The target is a TcpQ domain-containing protein from Xanthomonadaceae.

Target sequence: MNHFAAAPEVIPLQQAYLFQASPADGTLKNMLSRWARDSRMSLSYLHSNDYTLYAPVADIHTTNLQAAVSALTDAYAQQGVSITADGSQIVVRAATAASAELED

Starting binder: SEREFRELLKREFGADLEEAEELYLQGKIEEMKAKFEQMYQKAREKFADNPKLADDLIAAIKFFYLYYIREAKLQ

A model of the two together, with the target as the first chain:
């Protein structure tokens, strides 16, 4: 064993934030709060319901915020959730009246 | 409601999910996979009269599975 070396460290170049879910998030709102906090954005959670994280959300693994929120909107479309982002905030709202009626 | 769903998930599968996490932390990935299969079967059998609820529970449990599998590949 080489006593002068720890295992080689990969020193990342300046990395963008990785948008992904964690079991510690627990719910959609908590996860989005963490994403917003860590990315120095605000969260405007305008939907009346919070939601459990489930299988499609685990597939989100990207540094692209727009791709992440698009994937979330797809994952929660049947629950009537629309998620958008601009440069300063993430906004969660009811999708359409018909979609909102499919909630529960 | 979503609150009732989360409470049901924790009550019925919370200990199973903790055991699965422990198996993951010990590097016992094949045993972890088997534990998740047992949880899926439990959901189907216990909630056979409510297939939508069983499917929703399985999808929530699969979230944990998919997370641990991704984390295992990164180690």

All structures and binding outcomes described here are computational predictions, not experimental measurements.

## Trial 1: position 63

The binder receives histidine in place of Phe63, whose ring rests against target Ala21, Ser22, Pro23, Leu53, Tyr54 and Ala58. The variant ranks far lower than the starting design and has no reliable binding mode. A smaller, polar ring probably suits this largely nonpolar patch poorly.

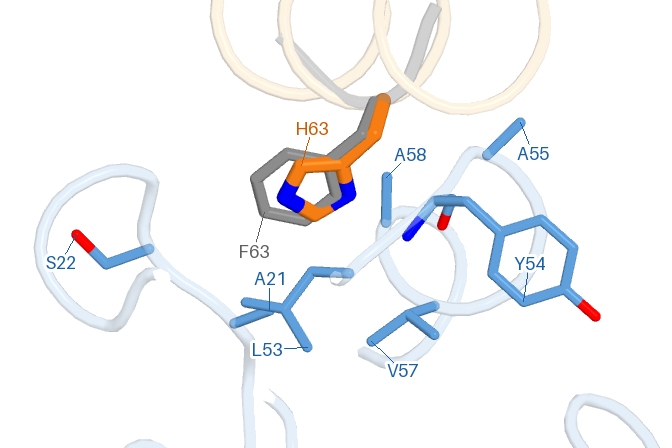
Histidine (orange) in place of Phe63 (gray), with target residues in blue, including Ala21, Leu53 and Tyr54. These views use one predicted model apiece and draw its polar contacts as dashes; only those that persist from model to model count as bonds in the text.

## Trial 2: position 2

Asparagine is tried in place of Glu2, which lies against target Tyr51. The ranking is essentially unchanged, so the starting design stays. Asn2 keeps that contact and hydrogen-bonds to the backbone of target Asp50, suggesting that a neutral polar group serves about as well as the acid.

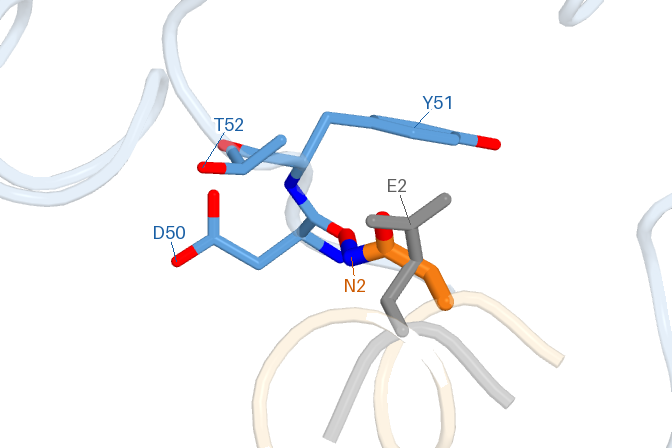
Asparagine in place of Glu2, near target Asp50, Tyr51 and Thr52.

## Trial 3: positions 1, 64 and 67

This trial puts arginine in place of Ser1, isoleucine in place of Phe64 and leucine in place of Tyr67. Ser1 has no lasting target contact; both rings touch target Pro23, and Tyr67 also meets target Ser22. The calculation strongly disfavors the set and cannot place the binder reliably. Proline stacks well against aromatic rings, so losing both may be responsible.

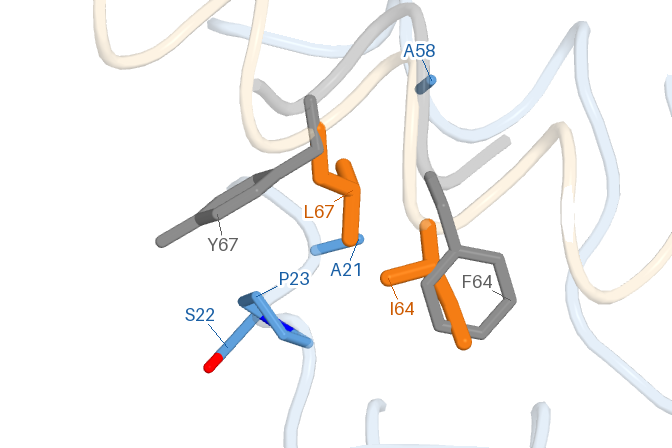
Isoleucine in place of Phe64 and leucine in place of Tyr67, near target Ser22 and Pro23.

## Trial 4: positions 1, 63, 67 and 70

The replacements are phenylalanine in place of Ser1, leucine in place of Phe63, tryptophan in place of Tyr67 and tyrosine in place of Arg70. Phe63 and Tyr67 share target Ser22 and Pro23, while Arg70 touches target His61 and hydrogen-bonds to the backbone of target Ala58. In silico, the variant underperforms badly. Its placement is uncertain, and no single replacement can be blamed.

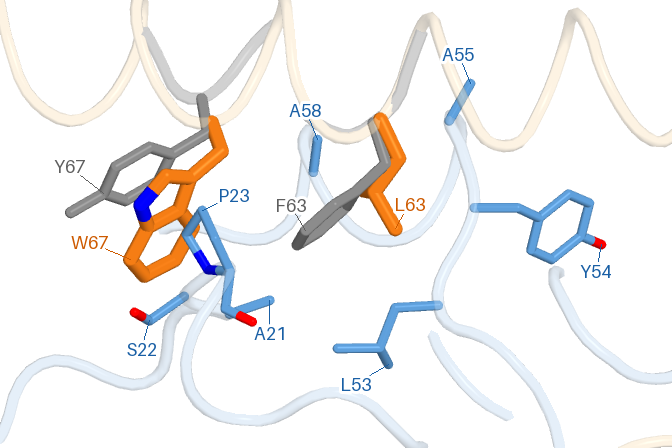
Leucine in place of Phe63 and tryptophan in place of Tyr67, near target Pro23, Leu53 and Tyr54.

## Trial 5: position 67

Histidine goes in place of Tyr67, the ring covering target Ser22 and Pro23. The replacement is predicted to destabilize the complex severely, leaving no dependable arrangement. Aromaticity alone seems insufficient; a larger, less polar ring may be needed.

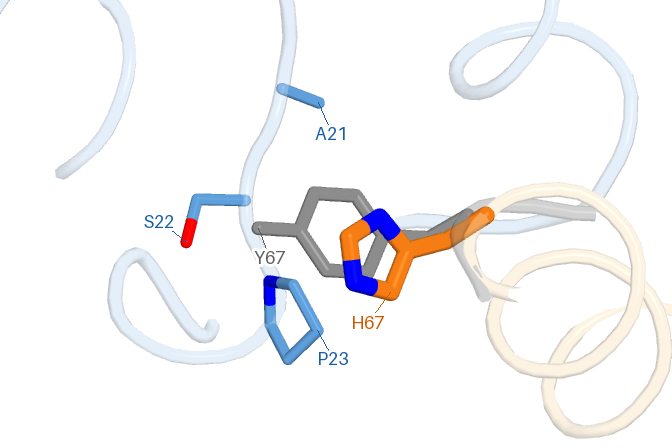
Histidine in place of Tyr67, near target Ser22 and Pro23.

## Trial 6: position 59

The binder takes valine in place of Ala59, which touches target Tyr54 and forms a backbone-to-backbone hydrogen bond with target Ala55. It ranks far lower, without a well-defined complex. With the backbones so close, a branched side chain probably lacks room.

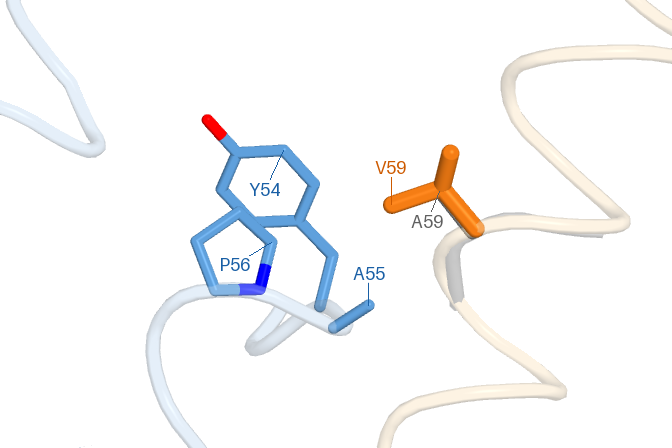
Valine in place of Ala59, near target Tyr54, Ala55 and Pro56.

## Trial 7: positions 60, 63 and 66

This variant has arginine in place of Ala60, glutamine in place of Phe63 and glutamate in place of Leu66. On the target, Ala60 grazes Thr52, Leu53 and Tyr54, Phe63 covers its broad patch, and Leu66 touches Ala55 and Ala58. The combination is heavily disfavored by the calculation, and its docking is unresolved. Burying polar and charged groups in this hydrophobic face is likely costly.

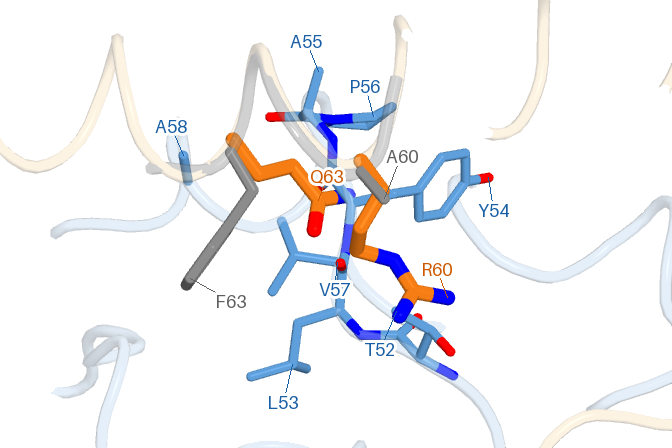
Arginine in place of Ala60 and glutamine in place of Phe63, near target Leu53, Tyr54 and Ala58.

## Trial 8: position 59

Serine is tried in place of Ala59, next to target Tyr54 and Ala55. The variant ranks higher and becomes the working design. Ser59 keeps the backbone-to-backbone hydrogen bond and adds one from its hydroxyl to the backbone of target Ala55. It apparently supplies a polar partner while remaining small enough to fit.

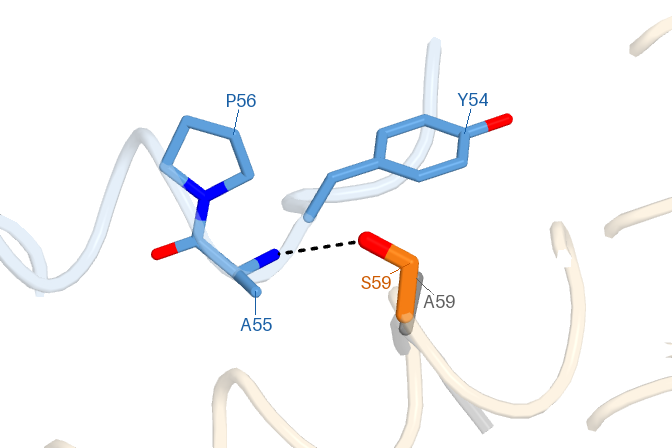
Serine in place of Ala59, near target Tyr54, Ala55 and Pro56.

## Trial 9: position 59

Threonine goes in place of Ser59, the hydrogen-bonding partner of target Ala55. This variant falls far below the working design in silico, with no reliable binding mode. Threonine retains a hydroxyl but branches like valine, again suggesting a shortage of space.

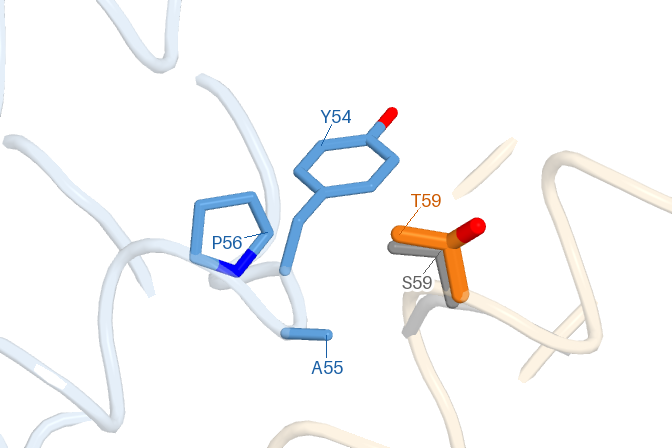
Threonine in place of Ser59, near target Tyr54, Ala55 and Pro56.

## Trial 10: positions 60, 62, 66 and 67

The binder receives glutamate in place of Ala60, arginine in place of Lys62, and isoleucine in place of both Leu66 and Tyr67. On the target, Ala60 brushes the Thr52 loop, Lys62 and Leu66 touch Ala55, and Tyr67 meets Ser22 and Pro23. Marked destabilization is predicted, and the binder's position is uncertain. The lost ring and the new charge at position 60 are both plausible causes.

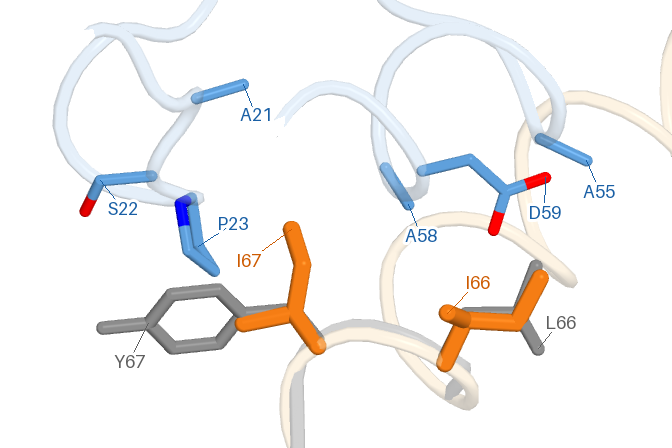
Isoleucine in place of Leu66 and Tyr67, near target Pro23, Ala55 and Ala58.

## Trial 11: positions 6, 63, 66 and 67

This trial combines leucine in place of Arg6, isoleucine in place of Phe63, valine in place of Leu66 and glutamine in place of Tyr67. Arg6 touches target Asp50 and Thr52, hydrogen-bonding to the former's backbone; the others cover the surface from target Pro23 to Ala58. The variant ranks much lower and yields no trustworthy complex. Smaller side chains probably leave that surface poorly filled.

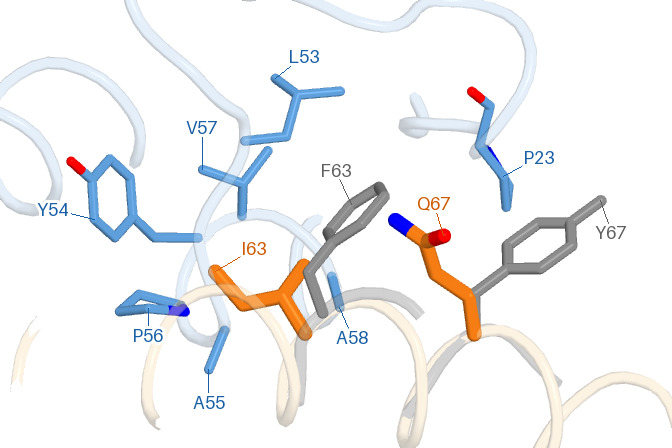
Isoleucine in place of Phe63 and glutamine in place of Tyr67, near target Pro23, Tyr54 and Ala58.

## Trial 12: position 2

Leucine goes in place of Glu2, beside target Tyr51. The calculation strongly disfavors it, even though Leu2 touches target Asp50 and Thr52 as well as Tyr51. The contacts do not explain this result, although the earlier tolerance of asparagine suggests a preference for polar groups.

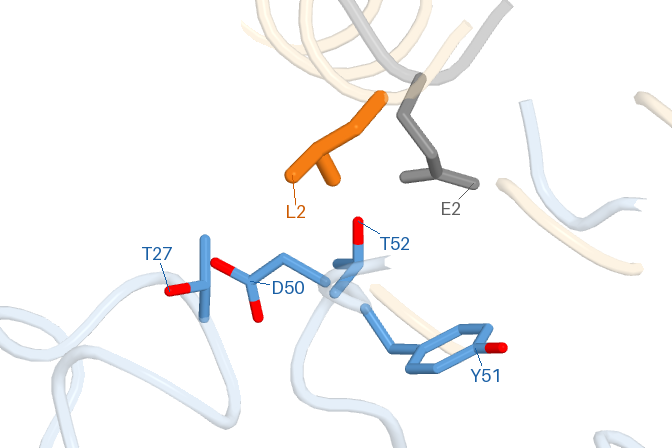
Leucine in place of Glu2, near target Asp50, Tyr51 and Thr52.

## Trial 13: positions 5, 67 and 70

Histidine is tried in place of both Phe5 and Tyr67, with asparagine in place of Arg70. On the target, Phe5 touches Thr52, Tyr67 covers Ser22 and Pro23, and Arg70 reaches Ala58 and His61. The set underperforms by a wide margin in silico and cannot be placed reliably. His67 was already strongly disfavored alone and may account for this.

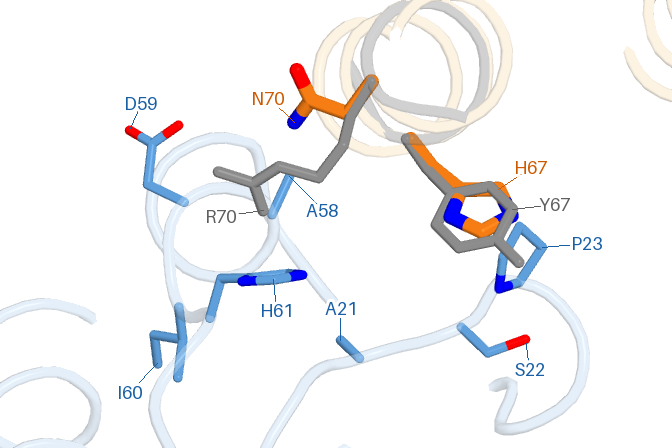
Histidine in place of Tyr67 and asparagine in place of Arg70, near target Pro23, Ala58 and His61.

## Trial 14: position 63

The only replacement is leucine in place of Phe63, whose patch now includes target Val57. The variant ranks far lower, with no well-defined binding mode. Since histidine also fared poorly, the site probably needs a broad, flat ring as well as hydrophobicity.

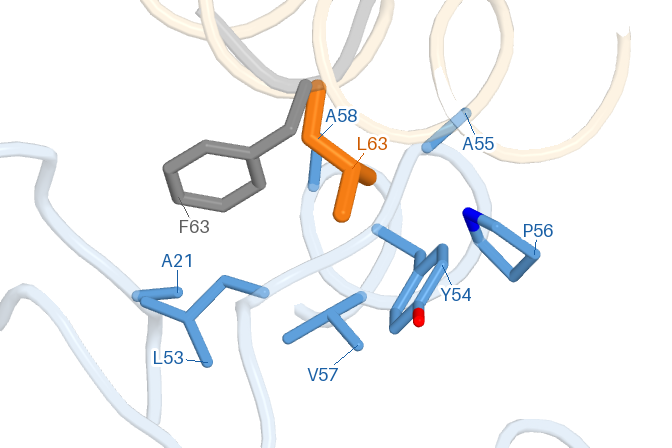
Leucine in place of Phe63, near target Leu53, Tyr54, Val57 and Ala58.

## Trial 15: positions 56, 60, 63 and 67

The binder takes glutamate in place of Asp56, glycine in place of Ala60, and leucine in place of both Phe63 and Tyr67. The first two graze target Tyr54, while the rings meet target Ser22 and Pro23. The set is predicted to destabilize the complex greatly, and docking is unresolved. Leu63 could explain this by itself.

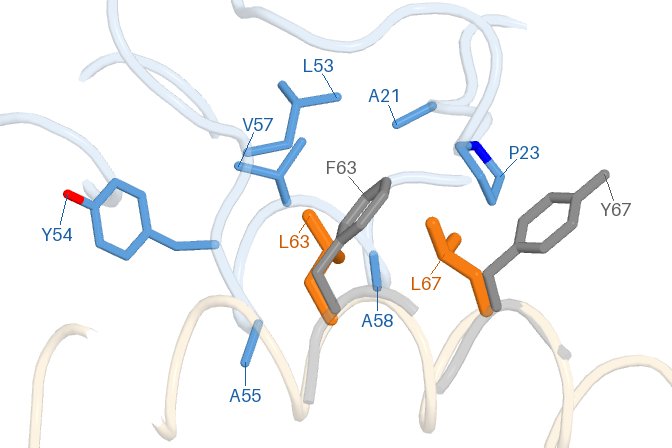
Leucine in place of Phe63 and Tyr67, near target Pro23, Leu53 and Tyr54.

## Trial 16: positions 2, 59, 60 and 66

This variant has glycine in place of both Glu2 and Ala60, proline in place of Ser59 and alanine in place of Leu66. On the target, Glu2 touches Tyr51, Ala60 brushes Tyr54, Ser59 hydrogen-bonds to Ala55, and Leu66 meets Ala55 and Ala58. It is sharply disfavored by the calculation, with no dependable placement. Proline lacks serine's hydroxyl and, beside a glycine, may disrupt the binder's third helix.

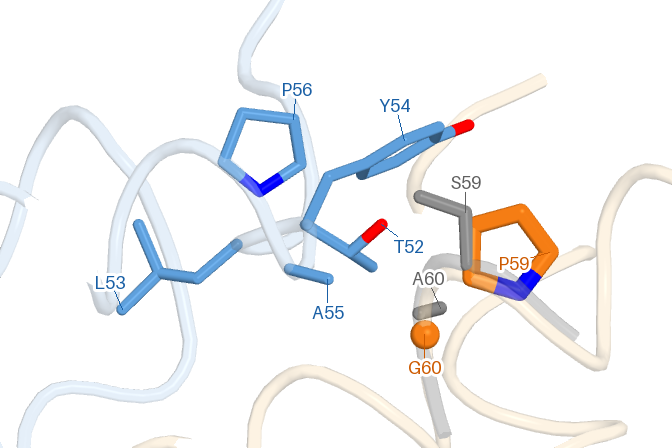
Proline in place of Ser59 and glycine in place of Ala60, near target Tyr54 and Ala55.

## Trial 17: position 70

Aspartate goes in place of Arg70, which touches target His61 and hydrogen-bonds to the backbone of target Ala58. The ranking drops steeply, and the complex is poorly defined. A short acid cannot donate that bond and may be repelled by nearby target Asp59.

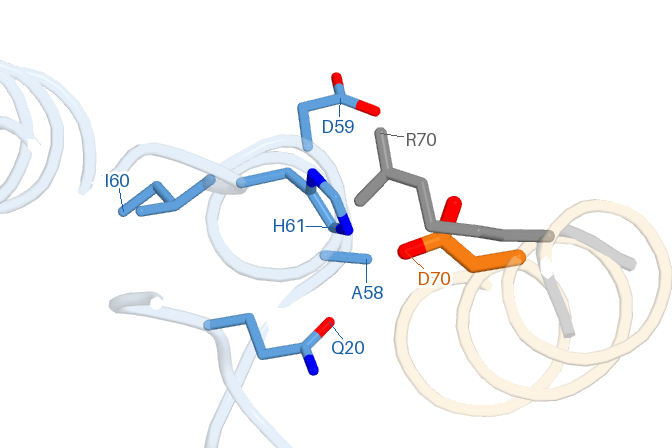
Aspartate in place of Arg70, near target Ala58, Asp59 and His61.

## Trial 18: positions 39, 57, 60 and 67

The replacements are isoleucine in place of Met39, phenylalanine in place of both Leu57 and Tyr67, and valine in place of Ala60. Met39 and Leu57 have no lasting target contact, Ala60 grazes the target's Thr52 loop, and Tyr67 covers target Ser22 and Pro23. The variant outperforms the working design in silico and replaces it.

Val60 sits against target Thr52, and Phe67 keeps the tyrosine's contacts, suggesting that the hydroxyl is dispensable. Ile39 and Phe57 stay off the interface. The binder's Glu2 gains hydrogen bonds to target Thr52, while its Leu66 loses touch with target Ala55. Closer hydrophobic packing may help, but no replacement can be credited separately.

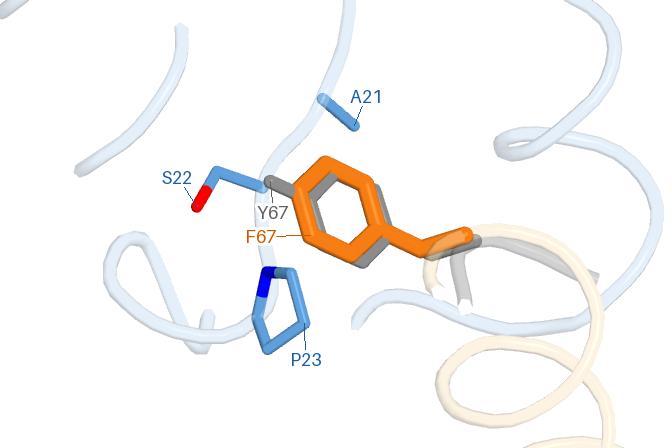
Phenylalanine in place of Tyr67, near target Ala21, Ser22 and Pro23.

## Trial 19: positions 52, 56 and 71

The binder receives asparagine in place of Lys52, arginine in place of Asp56 and glutamine in place of Glu71. The first two have no persistent target contact here, and Glu71 only brushes target Gln20. The variant ranks higher, and all three replacements are carried forward.

Gln71 keeps the marginal contact, and the other two gain none. Target Thr52 loses its hydrogen bonds with the binder's Glu2 and its contact with Arg6. The contacts therefore do not explain the gain; a less negative binder may simply suit this acidic target.

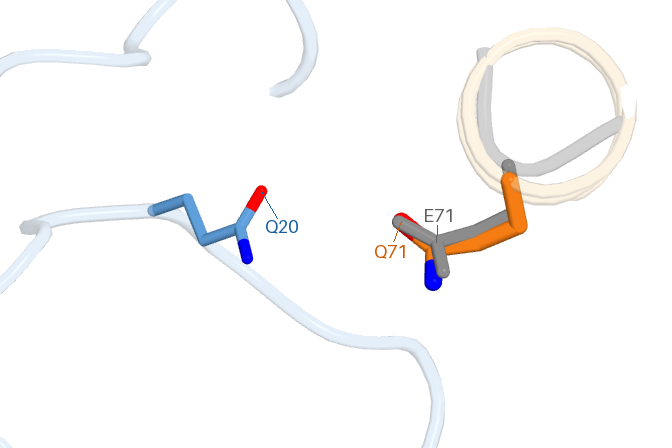
Glutamine in place of Glu71, near target Gln20.

## The resulting design

The best design overall combines the replacements from trials 8, 18 and 19. It ranks far higher than the starting design, and its interface is predicted with confidence.

Final binder: SEREFRELLKREFGADLEEAEELYLQGKIEEMKAKFEQIYQKAREKFADNPNLADRFISVIKFFYLFYIRQAKLQ

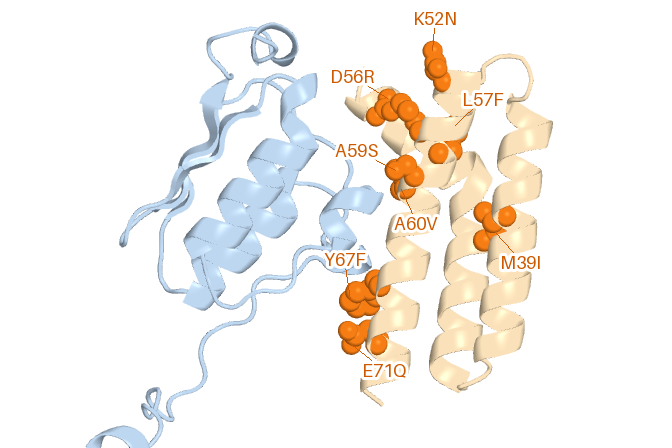
The whole final complex, with the target pale blue, the binder pale orange and side chains that differ from the start as orange spheres.

## What the predictions favor

The binder's third helix carries most of the modelled interface. The predictions favor phenylalanine at position 63, spanning the target's Ala21 to Pro23 segment and its Leu53, Tyr54, Val57 and Ala58. Position 67 suits phenylalanine or tyrosine, joining the binder's Phe64 and Tyr68 around target Pro23. Position 59 needs a small, unbranched residue, preferably serine, to hydrogen-bond with the backbone of target Ala55.

Around this center, the favored binder has Val60 and Phe5 against target Thr52, Leu66 against target Ala58 and Arg6 bonded to the backbone of target Asp50, although none was tested alone. It also keeps Arg70 beside target His61 and a polar residue at position 2 beside target Tyr51.

The calculations argue against histidine or leucine at binder position 63, histidine at 67, branching at 59, aspartate at 70 and leucine at 2.